Mutational analysis of a nanobody designed against a YdhG-like protein

Target, a YdhG-like domain-containing protein from Bacteroidota: MAKKTLVNAETEKDVHAFVETVQNEKRKADAKILLEVFKEVTGKEAKMWGKNMIGYGKYSYQRKNGDEFEWFRTGFSPAKAHMSLYMTYDVNTETELLNNLGKHKTGKGCLYVKSLSDVDMNILKQLIEKSYQLKR

Starting binder, a nanobody (VHH): QVQLVESGGGLVQPGGSLRLSCAASGFTLKHYIMIWVRQAPGKGPEWIAYIYKSVVILRDDSTKGRFTISRDNAKNTLYLQMTSLKPEDTALYYCARYNNVPSTSGYRGPGTQVTVSS

Modelled complex:
């Protein structure tokens, strides 16, 4: 089976230039911090994926039709209303960590925070590490 | 016990310089996002700068080019170097762990007063 390119595939766009485009100053500052946090936890360099996602690491997966695709293992995106943290698995299974994280919301594979000031950094790092290390 | 204690404030003339210190105990500064905040009488808290590992972020509007944040890991101490001080810099200055700003918890210090006046 041949690999296919997703709409939101990895790009060669400059991550730091993208972060500078964030208009909300607090969100931009948090994004600059997250670049270092994800690098520290994953040991990987940030890469742009799609238009607005910053991803770390890579894995391949196969859809039912046999086509293979690539995705980042963990990452984030500075969105208008919140910081999106892409855990790429159902983060709600991490009940203990989430109970100690601080203010957040969850989606199926996403963690949403308004500001890094709302969360415990050590807990956040543990969530990122689990996301990165997950077998796929 | 987590504790932060600021020092180095005082009365200074416009154009002067001060270096504020924030001594931390009970935790290792470099593992946390640390922030300097100021609050003038009757006004809300105003962040100035924060630091995490090698990442330094300074607020660009009223403090641009005049304030520098740094950290001495051996002394577990955070610094705010202020130059070209103006009367509008008059405020209570305190350091904090980012997740508790503004706060009365043990994650911020009591502050040090900076007064810039002729």
């Amino acid at each position: 089976m041949a690999k296919k390119t997703l709409v939101n595939a990895e790009t060669e766009k400059d991550v730091h230039a993208f972060v500078e485009t964030v208009q909300n100053e607090k969100r931009k500052a948090d994004a600059k911090i997250l670049l270092e946090v994800f690098k520290e936890v994953t040991g990987k360099e940030a890469k742009m994926w799609g238009k607005n996602m910053i991803g770390y690491g890579k894995y391949s997966y196969q859809r039912k039709n046999g086509d293979e695709f690539e995705w980042f293992r963990t990452g984030f995106s500075p969105a208008k209303a919140h910081m999106s943290l892409y855990m790429t698995y159902d983060v709600n299974t991490e009940t203990e960590l989430l109970n100690n994280l601080g203010k957040h919301k969850t989606g199926k594979g996403c963690l949403y925070v308004k500001s890094l000031s709302d969360v415990d950094m050590n807990i956040l790092k543990q969530l990122i590490e689990k996301s990165y290390q997950l077998k796929r | 016990q987590v504790q932060l204690v600021e020092s180095g404030g005082g009365l200074v003339q416009p154009g002067g310089s001060l270096r504020l210190s924030c001594a931390a105990s009970g935790f290792t500064l470099k593992h946390y996002i640390m922030i300097w905040v100021r609050q003038a009488p009757g006004k809300g808290p105003e962040w100035i700068a924060y630091i995490y590992k090698s990442v330094v972020i300074l607020r660009d509007d009223s403090t641009k080019g005049r304030f520098t944040i740094s950290r001495d890991n051996a002394k577990n101490t955070l610094y705010l170097q202020m130059t070209s001080l103006k009367p509008e810099d008059t405020a209570l200055y305190y350091c904090a762990r980012y997740n508790n700003v503004p706060s009365t918890s043990g994650y911020r210090g009591p502050g040090t007063q900076v007064t810039v006046s002729s």

The site on the target combines a helical face running from Lys26 to Glu40 with helix and loop residues from Asn100 to Gly102 and from Ser115 to Lys125. Nonpolar side chains, including Ile33, Val37, Leu116 and Met121, lie among charged ones. Numbering is sequential along each chain and follows no antibody scheme. All complexes are computer models, and the binding outcomes are predicted from them rather than measured. Each variant is built on, and compared with, the best design so far, called the template.

Swap in Y98F, in CDR3, and the nanobody ends up a weaker predicted binder. Its Tyr98 rests against target Lys26, Leu116 and Ser117 and hydrogen-bonds to Asp30. Phenylalanine keeps only Leu116 and Ser117, and binder Ile33 also loses touch with target Leu116. Since only a hydroxyl is removed, the bond to Asp30 probably helps hold the ring in place.

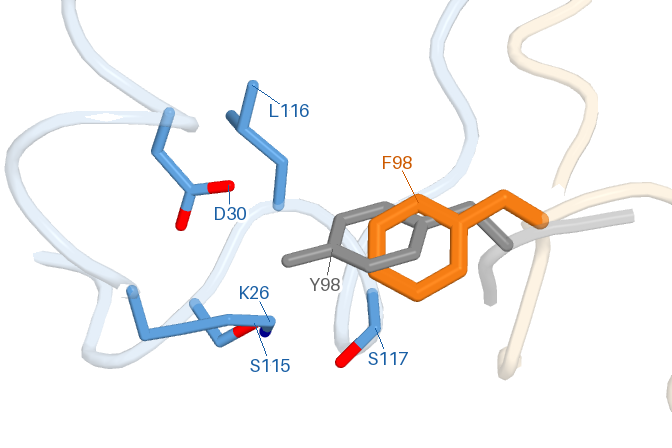
Y98F, with the old side chain in gray, the new one in orange, and target residues including Lys26, Asp30 and Leu116 in blue. Dashes in these pictures mark polar contacts in a single prediction; the text counts only contacts that most of the models share.

Predicted binding after Y98R deteriorates sharply. The tyrosine's contacts give way to a complex that cannot be modelled reliably. Arginine could in principle pair with target Asp30, but its flexible, charged chain may be a poor substitute for a ring lying between target Lys26 and Leu116.

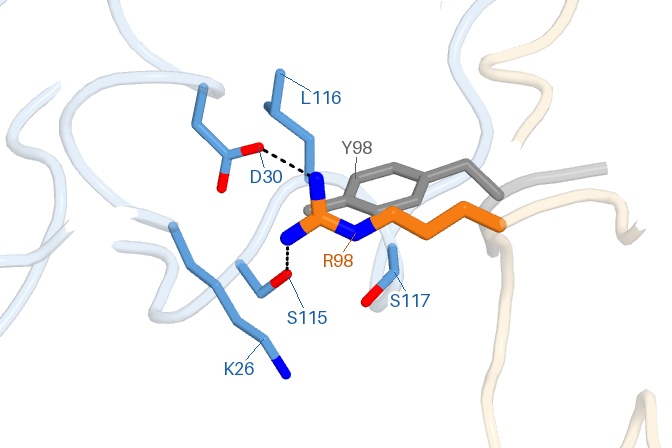
Y98R beside target Lys26, Asp30, Leu116 and Ser117.

Introduced into CDR2, Y50H gives a predicted affinity that is essentially conserved. Binder Tyr50 lies against target Ala29 and Ile33, and the smaller histidine ring keeps only Ile33. The Ala29 contact thus appears dispensable at this position. With no clear gain, the template is unchanged.

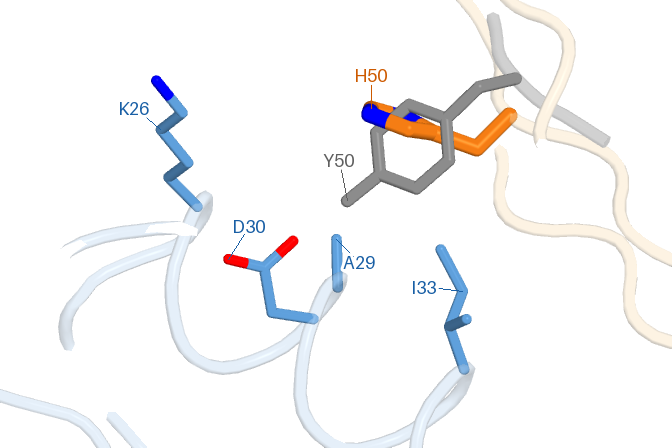
Y50H with target Lys26, Ala29, Asp30 and Ile33.

Swap in Y52E, in CDR2, and the nanobody is expected to bind far more weakly. Its Tyr52 covers target Ile33, Glu36 and Val37 and hydrogen-bonds to Glu40 and Lys125, whereas the variant finds no dependable placement. Glutamate likely fails both by removing the aromatic surface and by bringing negative charge close to the target's glutamates.

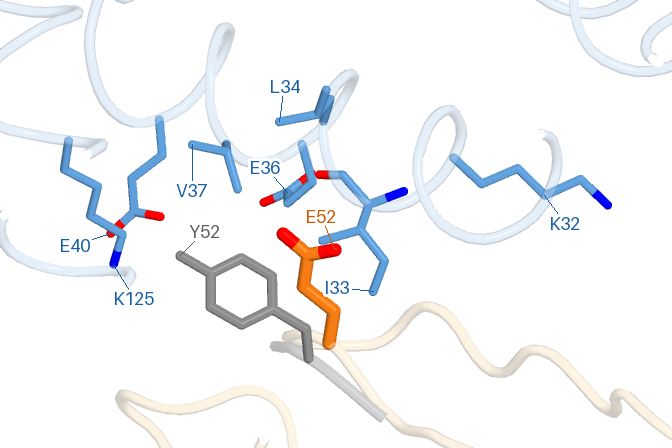
Y52E laid onto the earlier design's pose, with target Ile33, Glu36, Val37, Glu40 and Lys125.

Modelled binding after H31N in CDR1, together with Y98E and N99G in CDR3, remains comparable. Binder His31 has no steady contact, and Asn31 only grazes target Lys125. Glu98 gives up the tyrosine's network for a faint touch on target Ser117. Gly99, replacing an asparagine with marginal contacts, forms a backbone-to-backbone hydrogen bond with that serine, and binder Tyr50 gains target Lys26. Gains may offset losses, but the contributions cannot be separated, and the variant is not carried forward.

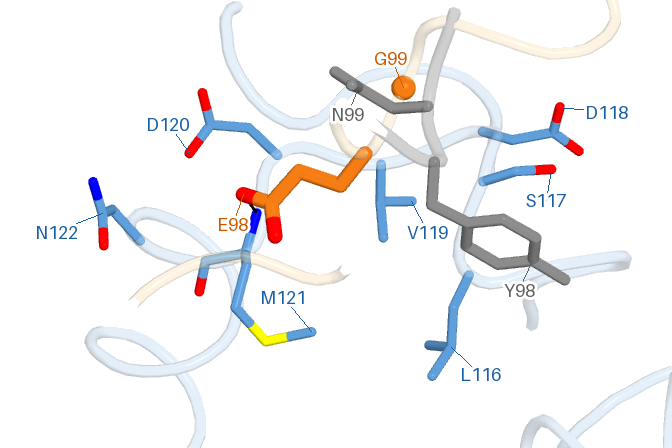
Y98E and N99G along target Leu116 to Asn122.

Introduced into the binder, Y98A gives a computed affinity that is compromised. Of the tyrosine's target partners, alanine reaches only Ser117. A new contact between binder Tyr52 and target Met121 apparently cannot make up for the missing ring and hydroxyl.

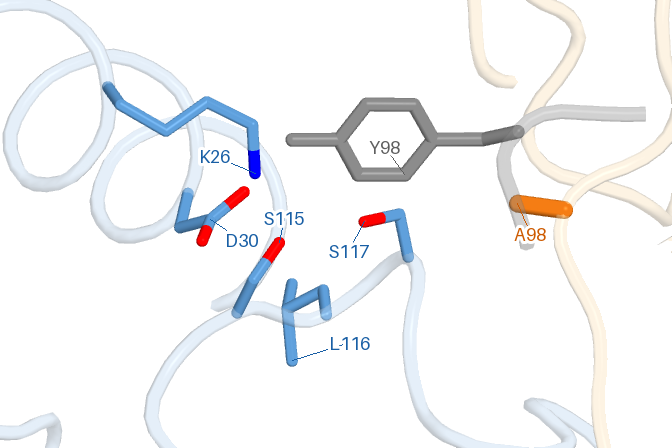
Y98A near target Lys26, Asp30, Leu116 and Ser117.

Swap in Y98E alone and the nanobody ends up a weaker binder in the prediction. Glutamate likewise retains only target Ser117, although binder Tyr50 now leans on and hydrogen-bonds to target Lys26. This suggests that H31N, N99G or both compensate for Glu98 in the earlier triple variant.

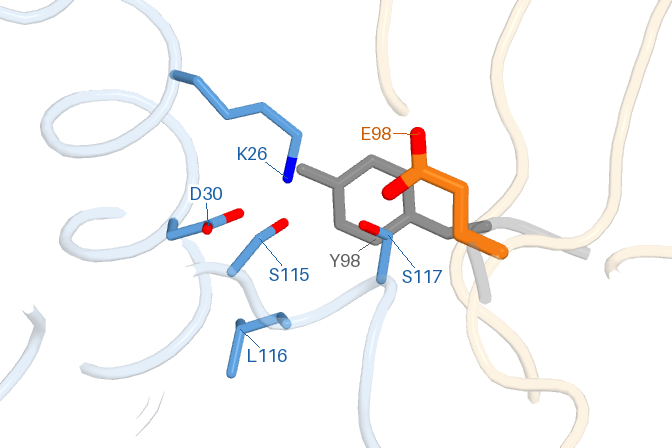
Y98E with target Lys26, Asp30, Leu116 and Ser117.

Computed binding after I33L, in CDR1, deteriorates severely. Binder Ile33 sits in a nonpolar cluster of target Ile33, Leu116 and Met121, and with leucine no reliable complex emerges. The isomers differ mainly in where they branch, so shape probably matters here beyond hydrophobicity.

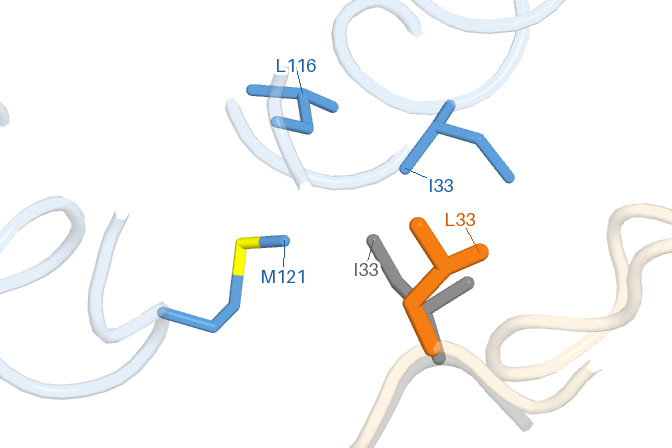
I33L facing target Ile33, Leu116 and Met121.

Introduced into CDR2, K53G gives a predicted affinity that is improved. The salt bridge from binder Lys53 to target Glu40 disappears, and glycine only brushes target Glu36. Neighboring binder Ser54, however, now hydrogen-bonds to Glu36 through both backbone and side chain, while binder Ile57 loses target Lys32. Glycine plausibly lets the loop settle against the helix, which can be worth more than a salt bridge competing with water. This variant becomes the template.

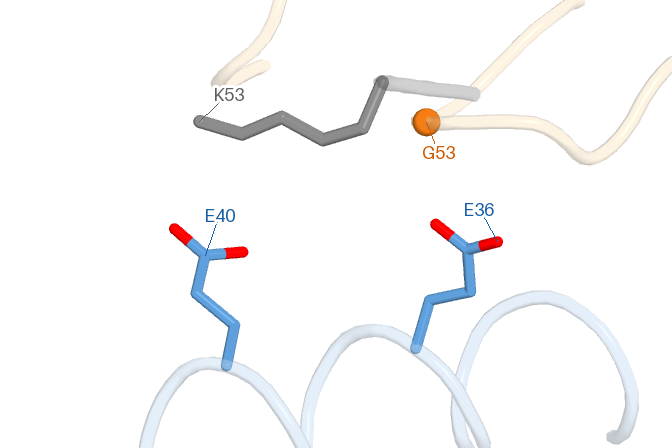
K53G beside target Glu36 and Glu40.

Swap in Y50F and S54G in CDR2, with V101A in CDR3, and the nanobody ends up a weaker predicted binder. Phe50 trades the tyrosine's contact with target Ile33 for a glancing one with Lys26, and Gly54 loses the serine's bonds to target Glu36. Binder Val101 skims target Asn100, Leu101 and Asp120, and alanine skims only the last. Binder Val55 also leaves target Ile33. The lost hydrogen bonds are a plausible cause, though no mutation is isolated.

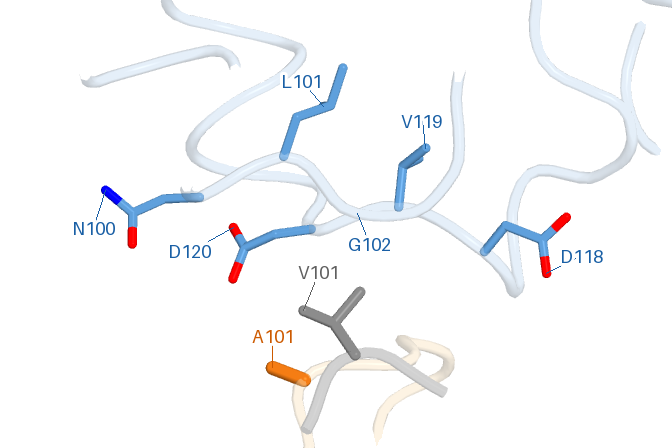
V101A with target Asn100 to Gly102 and Asp118 to Asp120.

Predicted binding after V55N, in CDR2, deteriorates greatly. Binder Val55 nestles against target Lys32, Ile33 and Glu36, while the asparagine variant cannot be placed with confidence. Lysine and glutamate have nonpolar stems, which together with isoleucine probably suit valine better than a short polar amide.

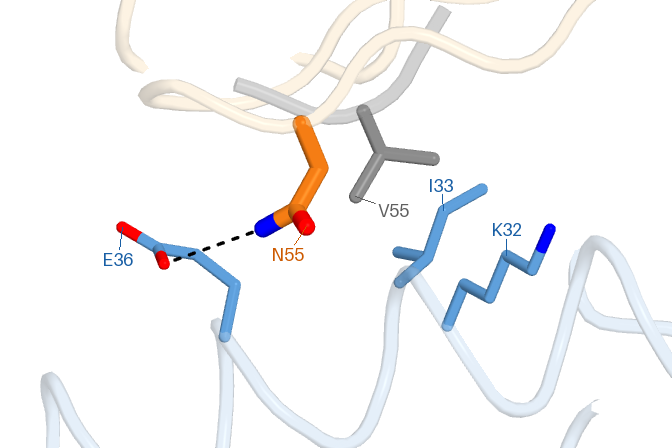
V55N against target Lys32, Ile33 and Glu36.

At the same position, V55R gives a modelled affinity that is compromised. Arginine keeps the valine's contacts with target Lys32 and Ile33 and hydrogen-bonds to the Lys32 backbone, but loses Glu36. Binder Ile57 regains target Lys32. Arginine's long stem may partly stand in for valine, which would explain why it costs less than asparagine.

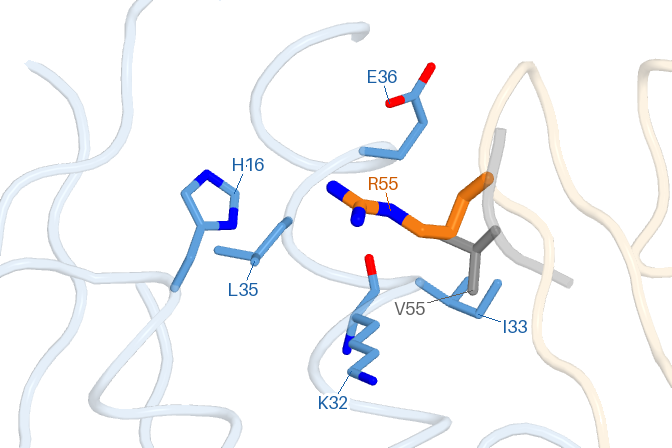
V55R with target His16, Lys32, Ile33, Leu35 and Glu36.

Swap in N99H and the nanobody is predicted to bind much like the template. Its Asn99 only grazes target Ser117 and Val119, whereas histidine sits firmly against Ser117, and binder Ile57 again picks up target Lys32. The added contact brings no clear benefit, and the mutation is not kept.

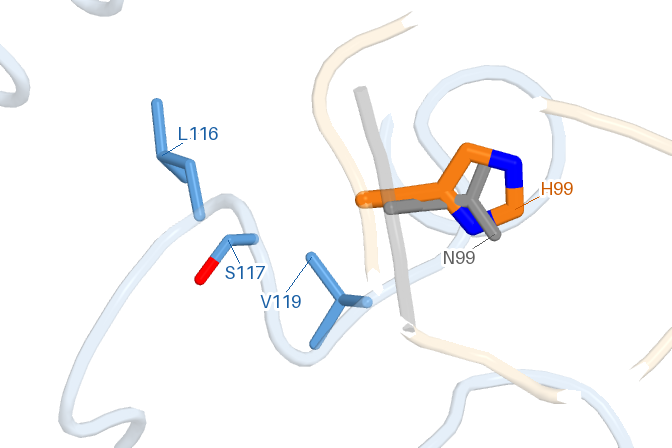
N99H near target Leu116, Ser117 and Val119.

Modelled binding after G53L, S54N and N99Y deteriorates. Binder Leu53 reaches target Glu36 and Glu40, and Tyr99 spreads over target Ser117 to Asp120, both replacing marginal contacts. Asn54, however, loses the serine's hydrogen bonds to target Glu36. As in the variant containing S54G, their loss accompanies a decline, although the bulkier residues could also be responsible.

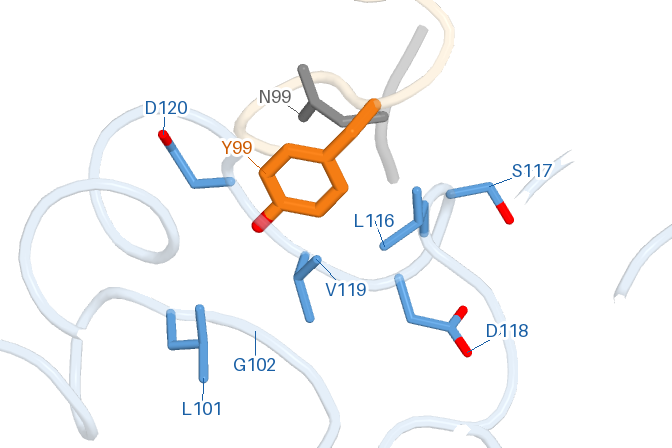
N99Y with target Leu101, Gly102 and Leu116 to Asp120.

Introduced alone, H31N gives a computed affinity that is improved. In this template the backbone of binder His31 hydrogen-bonds to target Lys125, while Asn31 only lightly touches target Met121 and Lys125. These contacts do not explain the gain. H31N joins K53G in the template.

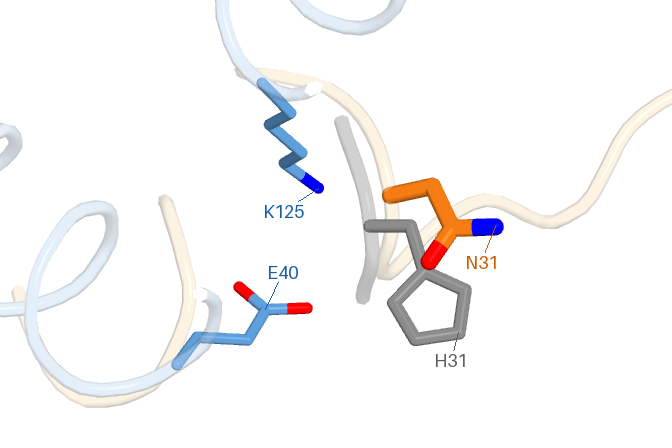
H31N beside target Glu40 and Lys125.

Swap in I33V, R59Y and T104G, one in each CDR, and the nanobody ends up a stronger predicted binder. Its Val33 keeps target Ile33 but releases Leu116 and Met121, and binder positions 59 and 104 have no steady contact before or after. Binder Tyr32 now meets target Met121, and binder Ile57 gains target Lys32 and Ile33. Meanwhile binder Tyr50 and Tyr52 leave target Ile33, and Ser54 loses its backbone bond to target Glu36. Valine retains the β-branching that leucine lacks, which may be why it is tolerated, but the credit belongs to the set. All three mutations are kept.

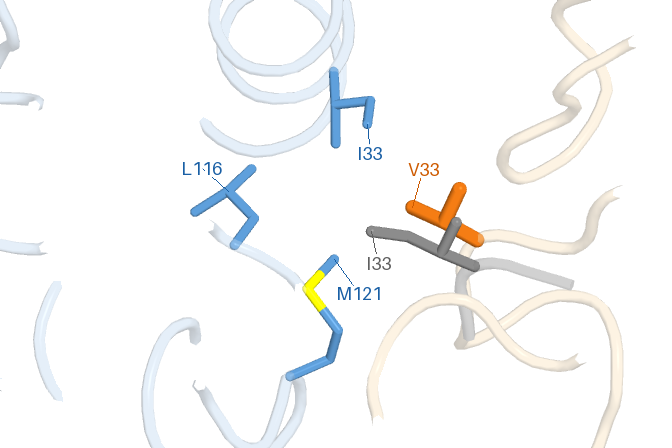
I33V facing target Ile33, Leu116 and Met121.

The best design overall carries H31N, I33V, K53G, R59Y and T104G. Its interface is modelled with confidence, and it is predicted to bind far better than the starting nanobody.

Final binder: QVQLVESGGGLVQPGGSLRLSCAASGFTLKNYVMIWVRQAPGKGPEWIAYIYGSVVILYDDSTKGRFTISRDNAKNTLYLQMTSLKPEDTALYYCARYNNVPSGSGYRGPGTQVTVSS

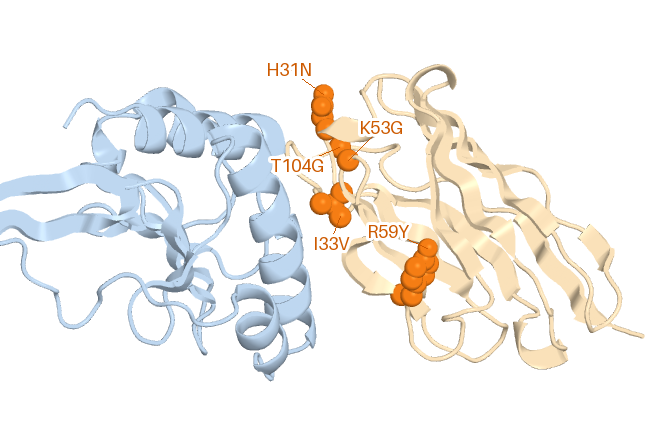
The final complex, with the target in pale blue, the binder in pale orange, and side chains that differ from the start as orange spheres.

Against this target, the predictions favor tyrosines at binder positions 52 and 98, where they combine ring packing with hydrogen bonding. Tyr52 bonds to target Glu40 and Lys125, and Tyr98 to target Asp30. They also favor β-branched nonpolar residues at binder positions 33 and 55, against target Ile33 and Glu36 respectively, along with glycine at 53, asparagine at 31 and, less certainly, serine at 54. In the final model, binder Tyr32 engages target Met121 and Asn122, binder Ile57 and Leu58 lie along the helical face, and binder Asn99 and Asn100 bond to the backbone of target Leu116 and Ser117, with binder Val101 covering the adjacent loops.

Binder positions 50 and 99 tolerate histidine without benefiting from it. The predictions disfavor replacing Tyr98 on its own, even with phenylalanine, as well as an acid at 52, leucine at 33, and polar or charged residues at 55. Added bulk and salt bridges are no guarantee of stronger predicted binding, which seems to depend more on how closely the loops fit the target.